The target is a flavodoxin from the Terrabacteria group: MNAIIVHSLSKHKRSLTIAKAFEGDVFEIKPAKTPPKWYPFQLLLYGFLTVSNKEVAYQPLDIDFKKYDHIILISPVWAGRVNAFMRTFLKEHVFHDKNVTIIGSCDGGYKHYFESFKGLIDGCNTIVDKQIYVKGVKQ

The starting design is an 81-residue, three-helix minibinder: LNEILEDFLEFISGILEEAKKDVEEAKDPEEKKKYEAQFEVMEMLYEALKKMEPDPEKGKKEEKEFEDIFSKFEEKFLKLA

Here is the predicted structure of the unmutated complex.
Amino acid sequence: MNAIIVHSLSKHKRSLTIAKAFEGDVFEIKPAKTPPKWYPFQLLLYGFLTVSNKEVAYQPLDIDFKKYDHIILISPVWAGRVNAFMRTFLKEHVFHDKNVTIIGSCDGGYKHYFESFKGLIDGCNTIVDKQIYVKGVKQ
Amino acid sequence: LNEILEDFLEFISGILEEAKKDVEEAKDPEEKKKYEAQFEVMEMLYEALKKMEPDPEKGKKEEKEFEDIFSKFEEKFLKLA
């Protein structure tokens, strides 16, 4: 049974579209506060939070990890790394003995996206796959 | 820090280019006014970060400077959101 944990930007929804290709229960990480309406400003704000290593508030998620053998993490690549929402989620929601797939969505490069998950996923888990989508197309 | 700053400046630069087009193309005067105010804050952040000069001997001071810039502009961003 797959748990699909996804964060997506409101305008393009590319990460959510990728999530629909997988079977399983979908859990979306949504901002606690209404995001800025203007997409460039939203990206700048969240990108800034990402690079400053800040925690962000998101809407509560109630996930029973015992139900799932495989955790699929899907989110946009911001400033070449894991975004603040996924990072904060993983710090607060620890799971063990799972297969983990890490998927990034970007418009160009992903730089250190996969490496930036180091320390966020407990060592008792197994990273079984890493995927990149560029402009919605799996690479 | 230097790699993080370079990555973020490149990220911001792309955002600013798209934002400038949105400001120029906005037809609703109220919407355009909002975009112009937000764009100004975005430019201020970009210029503040560009003025940071990397110095390997000042590593921890540079992290504090980055965090101070963050704190200053976080309030401005949320106020305009």
């Amino acid at each position: 049974m797959n748990a699909i944990i996804v964060h997506s930007l409101s305008k393009h929804k590319r990460s959510l579209t990728i999530a629909k290709a997988f079977e399983g229960d979908v859990f979306e990480i949504k901002p606690a506060k209404t995001p800025p309406k203007w997409y460039p400003f939203q990206l700048l704000l969240y990108g800034f939070l990402t690079v400053s290593n800040k925690e962000v508030a998101y809407q509560p998620l109630d996930i029973d990890f015992k139900k799932y053998d495989h955790i699929i993490l899907i989110s946009p690549v911001w400033a070449g790394r894991v975004n603040a929402f996924m990072r904060t989620f993983l710090k607060e929601h620890v799971f063990h003995d799972k297969n983990v797939t890490i998927i990034g969505s970007c418009d160009g490069g992903y730089k250190h996206y996969f490496e930036s998950f180091k320390g966020l996923i407990d060592g008792c888990n197994t990273i079984v796959d890493k995927q990149i989508y560029v402009k919605g197309v799996k690479q | 820090l230097n790699e993080i700053l370079e990555d973020f400046l490149e990220f911001i630069s792309g955002i600013l280019e798209e934002a400038k087009k949105d400001v120029e193309e906005a037809k609703d005067p109220e919407e355009k006014k909002k975009y112009e105010a937000q764009f100004e804050v975005m430019e201020m952040l970009y210029e503040a970060l560009k003025k940071m000069e990397p110095d390997p001997e000042k590593g921890k001071k540079e992290e504090k400077e980055f965090e101070d810039i963050f704190s200053k502009f976080e309030e401005k961003f949320l106020k305009l959101a």

The site centres on a hydrophobic helical stretch of the target, from Tyr39 to Ser52. Neighbouring target loops add Trp38, Trp78 and Ala79, along with a polar patch of Arg81, Lys111 and His112. All structures and outcomes here are computed predictions, untested by experiment.

The first design combines E3D, Q38L and F77D. Binder Glu3 hydrogen-bonds to target His112, binder Gln38 rests on target Trp38 and Phe41, and binder Phe77 covers target Phe41, Leu44, Leu45 and Phe48. The set is predicted to impair binding. No reliable pose emerges; a charge at position 77, facing so much hydrophobic surface, is a plausible cause.

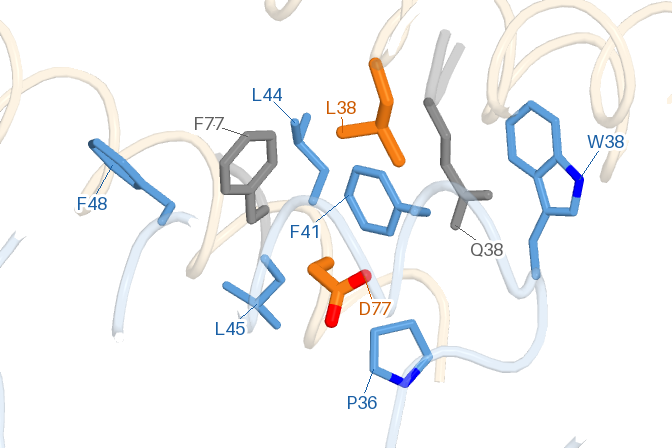
F77D and Q38L overlaid on the earlier pose near target Trp38, Phe41 and Phe48, with old side chains gray, new ones orange and target residues blue. The close-ups each come from a single predicted structure, whose polar contacts are dashed; the text goes by what most predictions agree on, which may be fewer bonds.

E3D next comes with F73L and E74K. Besides the bond to target His112, this involves only glancing contacts: binder Phe73 and Glu74 brush target Phe48, and the latter also Leu49. These substitutions are expected to reduce affinity. The binder cannot be placed with confidence, and the old contacts do not explain why.

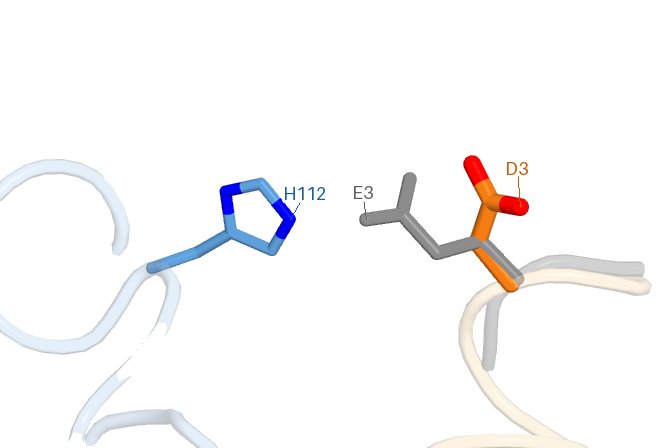
E3D beside target His112.

E3R alone reverses the charge of the residue bonded to target His112. Predicted binding is about the same, so the start remains the running best. The arginine leans against the histidine, suggesting that the hydrogen bond is dispensable.

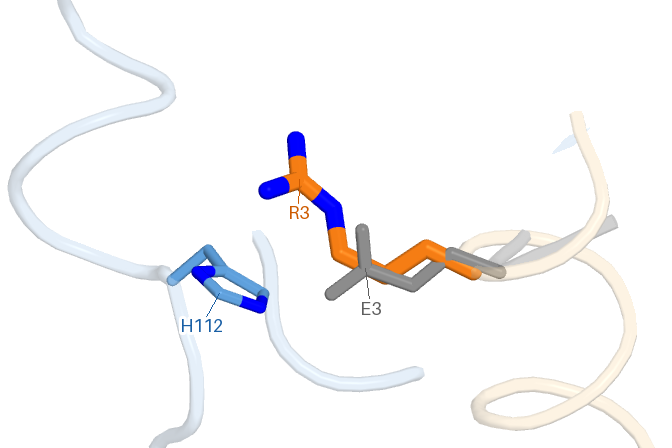
E3R beside target His112.

F8L and Q38L replace a ring lying on target Gly47, Phe48 and Val51, and the glutamine on target Trp38 and Phe41. The pair is predicted to impair binding. Binder Leu8 keeps only target Val51, and binder Leu38 only target Trp38. Leucine probably covers the flat surface over the glycine less well than a ring, though either substitution could be responsible.

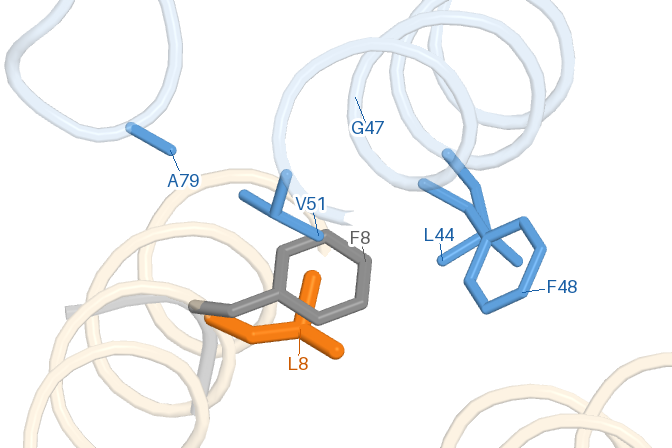
F8L against target Gly47, Phe48 and Val51.

Another design joins E3D, facing target His112, with L45I and F70L. Binder Leu45 touches target Leu44 and Phe48, while binder Phe70 spans target Phe48, Leu49, Ser52 and Lys54. Little change in affinity is expected, and none is kept. Binder Ile45 loses steady contact, but Asp3 and Leu70 still meet the target, and a new salt bridge from binder Glu74 to target Lys54 may compensate.

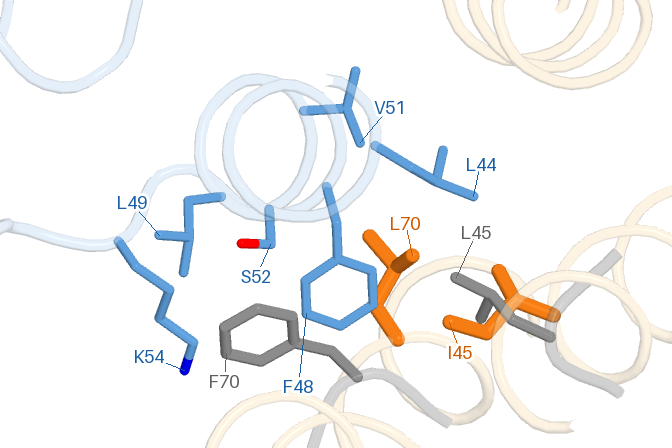
F70L and L45I near target Leu44, Phe48 and Ser52.

F11W and F77I exchange two phenylalanines, one on target Gly47, Trp78 and Ala79, the other on target Phe41, Leu44, Leu45 and Phe48. Together they are predicted to improve binding, and this becomes the running best. Binder Trp11 keeps the old contacts, reaches target Leu43 and hydrogen-bonds to its backbone, while binder Ile77 holds the same patch as before. The indole, offering both a broad face and a donor, is a likely contributor, although binder Glu74 also gains the bridge to target Lys54.

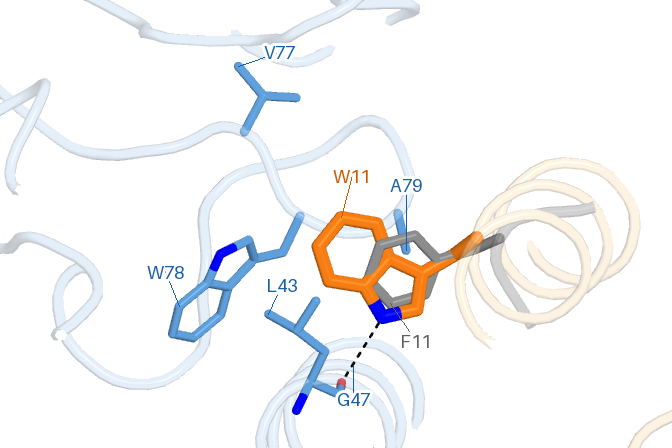
F11W among target Leu43, Gly47, Trp78 and Ala79.

On this background come I4V, M42K and L80Y. Binder Ile4 touches target Val51 and Arg81, binder Met42 sits among target Pro40, Phe41 and Leu44, and binder Leu80 meets target Phe41. The combination is expected to reduce affinity sharply. There is no dependable pose to inspect, but burying lysine in methionine's hydrophobic seat would probably be costly.

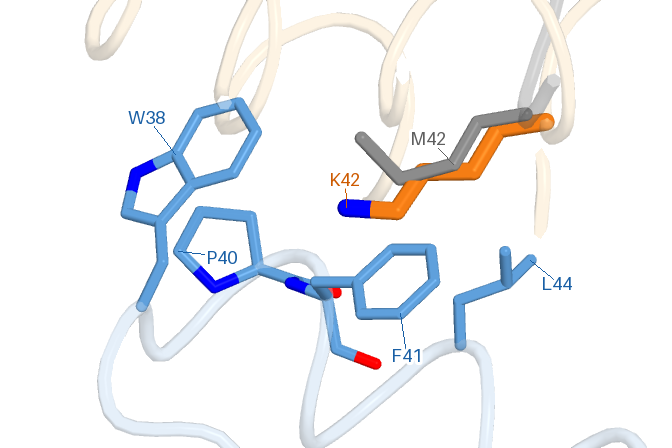
M42K overlaid on the earlier pose, with target Pro40, Phe41 and Leu44.

L45I and E74S alter two residues touching target Phe48, the glutamate also pairing with target Lys54. Predicted affinity holds roughly level, and the running best stands. Both new side chains merely graze the target, so the salt bridge seems optional, perhaps offset by packing gained elsewhere.

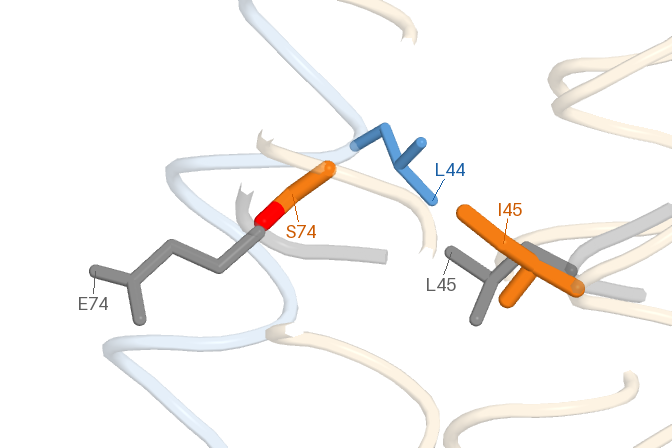
E74S and L45I with target Leu44, the old binder overlaid on the new pose.

A19F and L80I change an alanine tucked against target Trp38 and Pro40, and the leucine on target Phe41. This is predicted to impair binding severely. The binder's placement becomes uncertain; the alanine's niche may have no room for a ring, though that substitution is not tested alone.

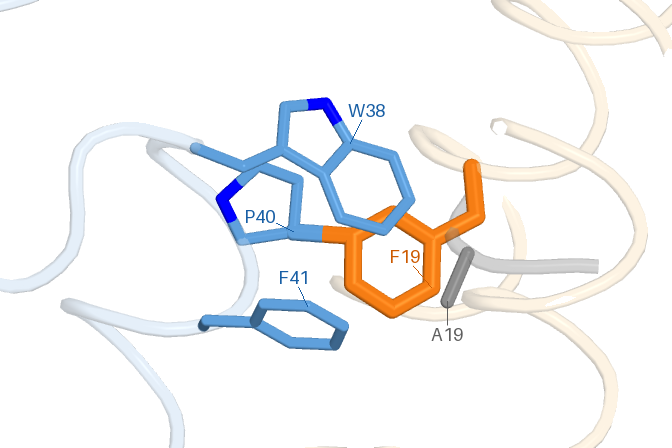
A19F near target Trp38, Pro40 and Phe41.

E3K replaces the glutamate that touches and hydrogen-bonds to target His112. Affinity is expected to stay much the same, and the substitution is dropped. The lysine finds no lasting partner and the binder sits differently, which complicates the comparison, but position 3 again looks tolerant.

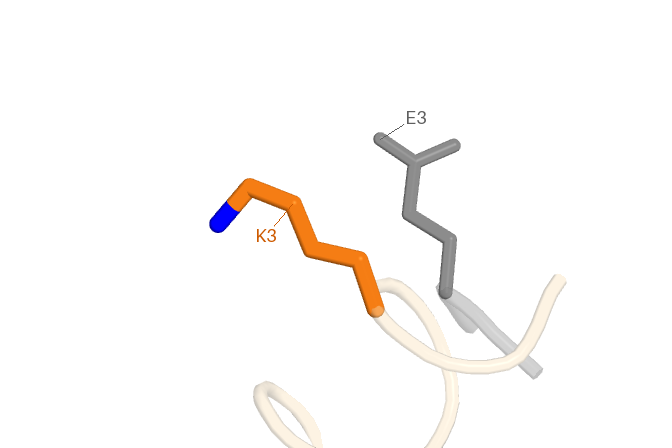
E3K, with the old binder overlaid on the new pose and no target residue close enough to draw.

I15A trims a first-helix side chain resting on target Pro40 and Leu43. It is expected to enhance affinity and is carried forward. The alanine still touches Leu43, while binder Glu18 gains target Tyr39 and Pro40, and binder Asp7 packs against target Arg81. Some contact with target Trp38 is lost, but less bulk may let the helix settle more comfortably.

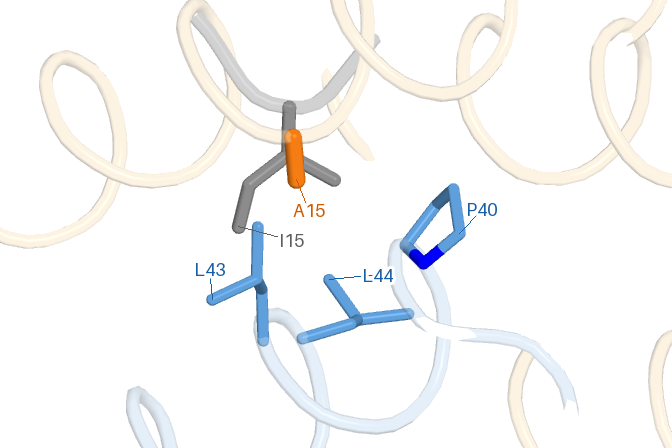
I15A facing target Pro40, Leu43 and Leu44.

E18M, V23L and F70L follow. Binder Glu18 pairs with target Lys11 and lies on target Tyr39 and Pro40, binder Val23 has no steady contact, and binder Phe70 now touches target Leu44, Leu45 and Phe48. The trio is predicted to improve binding and joins the running best. Binder Met18 trades the salt bridge for target Leu43, binder Leu23 reaches target Trp38, and binder Leu70 meets target Phe48 and Ser52. Fuller hydrophobic coverage by the first helix may explain the gain, though the credit cannot be divided.

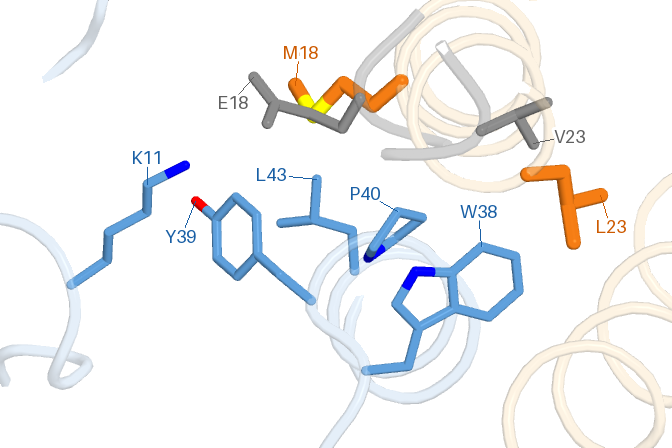
E18M and V23L near target Lys11, Trp38, Tyr39, Pro40 and Leu43.

D7A replaces an aspartate that pairs with target Arg81 and touches target Lys111. The change is expected to reduce affinity. Alanine reaches only target Ala79, suggesting that the salt bridge matters at this basic patch.

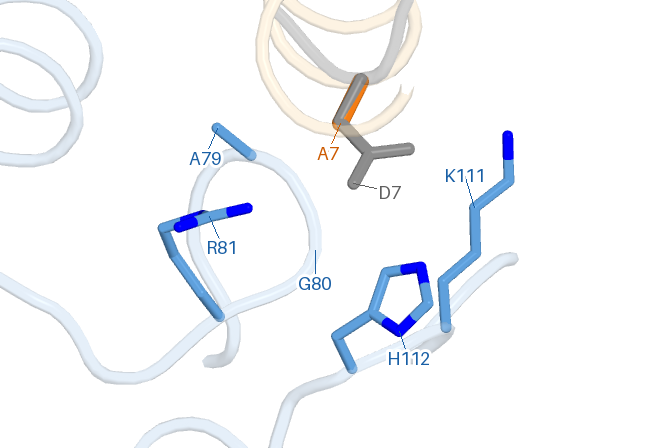
D7A beside target Ala79, Arg81 and Lys111.

E10T and A15G alter the glutamate paired with target Lys111 and the alanine on target Leu43. They are predicted to impair binding. Threonine makes no stable contact, and glycine only skims target Pro40. The missing charge pair, lost packing and glycine's poor helix propensity could each contribute.

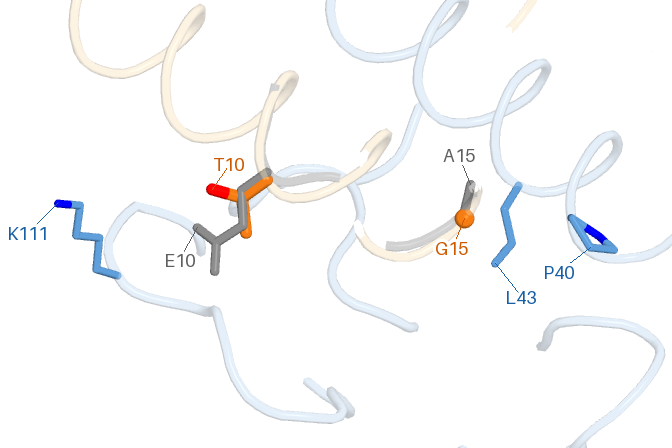
A15G and E10T with target Pro40, Leu43 and Lys111.

E3D is now paired with P54D. Binder Glu3 rests on target His112 without a hydrogen bond, and binder Pro54 has no regular target partner. This design is expected to enhance affinity and becomes the running best. Binder Asp3 restores the bond while keeping the packing. Binder Asp54 still makes no steady contact, but could act through the fold, so the source of the gain is uncertain.

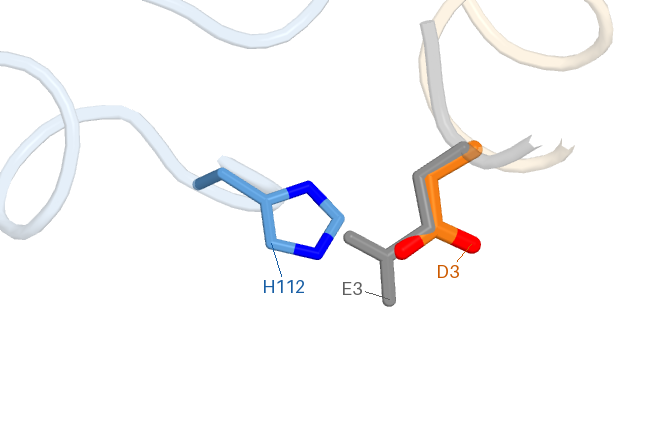
E3D next to target His112.

D7E and A15F enlarge the aspartate at target Arg81 and Lys111 and the alanine on target Leu43. The pair is predicted to impair binding greatly. Binder Glu7 forms no bridge to target Arg81. Binder Phe15 touches target Pro40, Leu43 and Leu44, but Leu43 loses its hydrogen bond to binder Trp11 and its contact with binder Met18, and binder Glu10 loses its bridge to target Lys111. The ring may wedge the helix away, with the longer acid possibly adding to the cost.

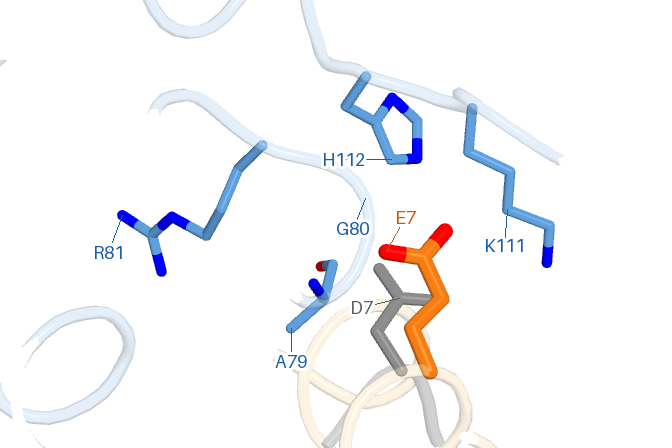
D7E beside target Ala79, Arg81 and Lys111.

The best design overall carries E3D, F11W, I15A, E18M, V23L, P54D, F70L and F77I, has a confidently modelled interface, and is predicted to bind far better than the start: LNDILEDFLEWISGALEMAKKDLEEAKDPEEKKKYEAQFEVMEMLYEALKKMEDDPEKGKKEEKEFEDILSKFEEKILKLA

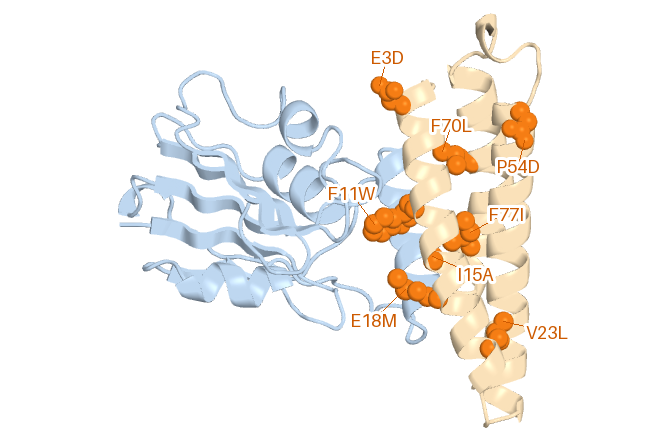
The final complex, with the target pale blue, the binder pale orange and side chains that differ from the start as orange spheres.

The predictions favor a close-fitting hydrophobic face, carried mainly by the binder's first helix. Its Phe8 and Trp11 cover target Gly47, with the tryptophan also bonding to the backbone of target Leu43. Alanine suits binder positions 15 and 19, while longer nonpolar side chains at 18 and 23 reach target Trp38, Tyr39, Pro40 and Leu43. Binder Met42, Leu70 and Ile77 complete the face, and binder Asp7 and Glu10 answer target Arg81 and Lys111. Binder positions 3, 45 and 74 appear more forgiving.

The predictions disfavor charge at binder positions 42 and 77, rings at 15 and 19, glycine at 15, and loss of the ring at 8 or the acids at 7 and 10. Of these preferences, only those for Ala15 over isoleucine and Asp7 over alanine rest on single substitutions; the others are inferred from combinations.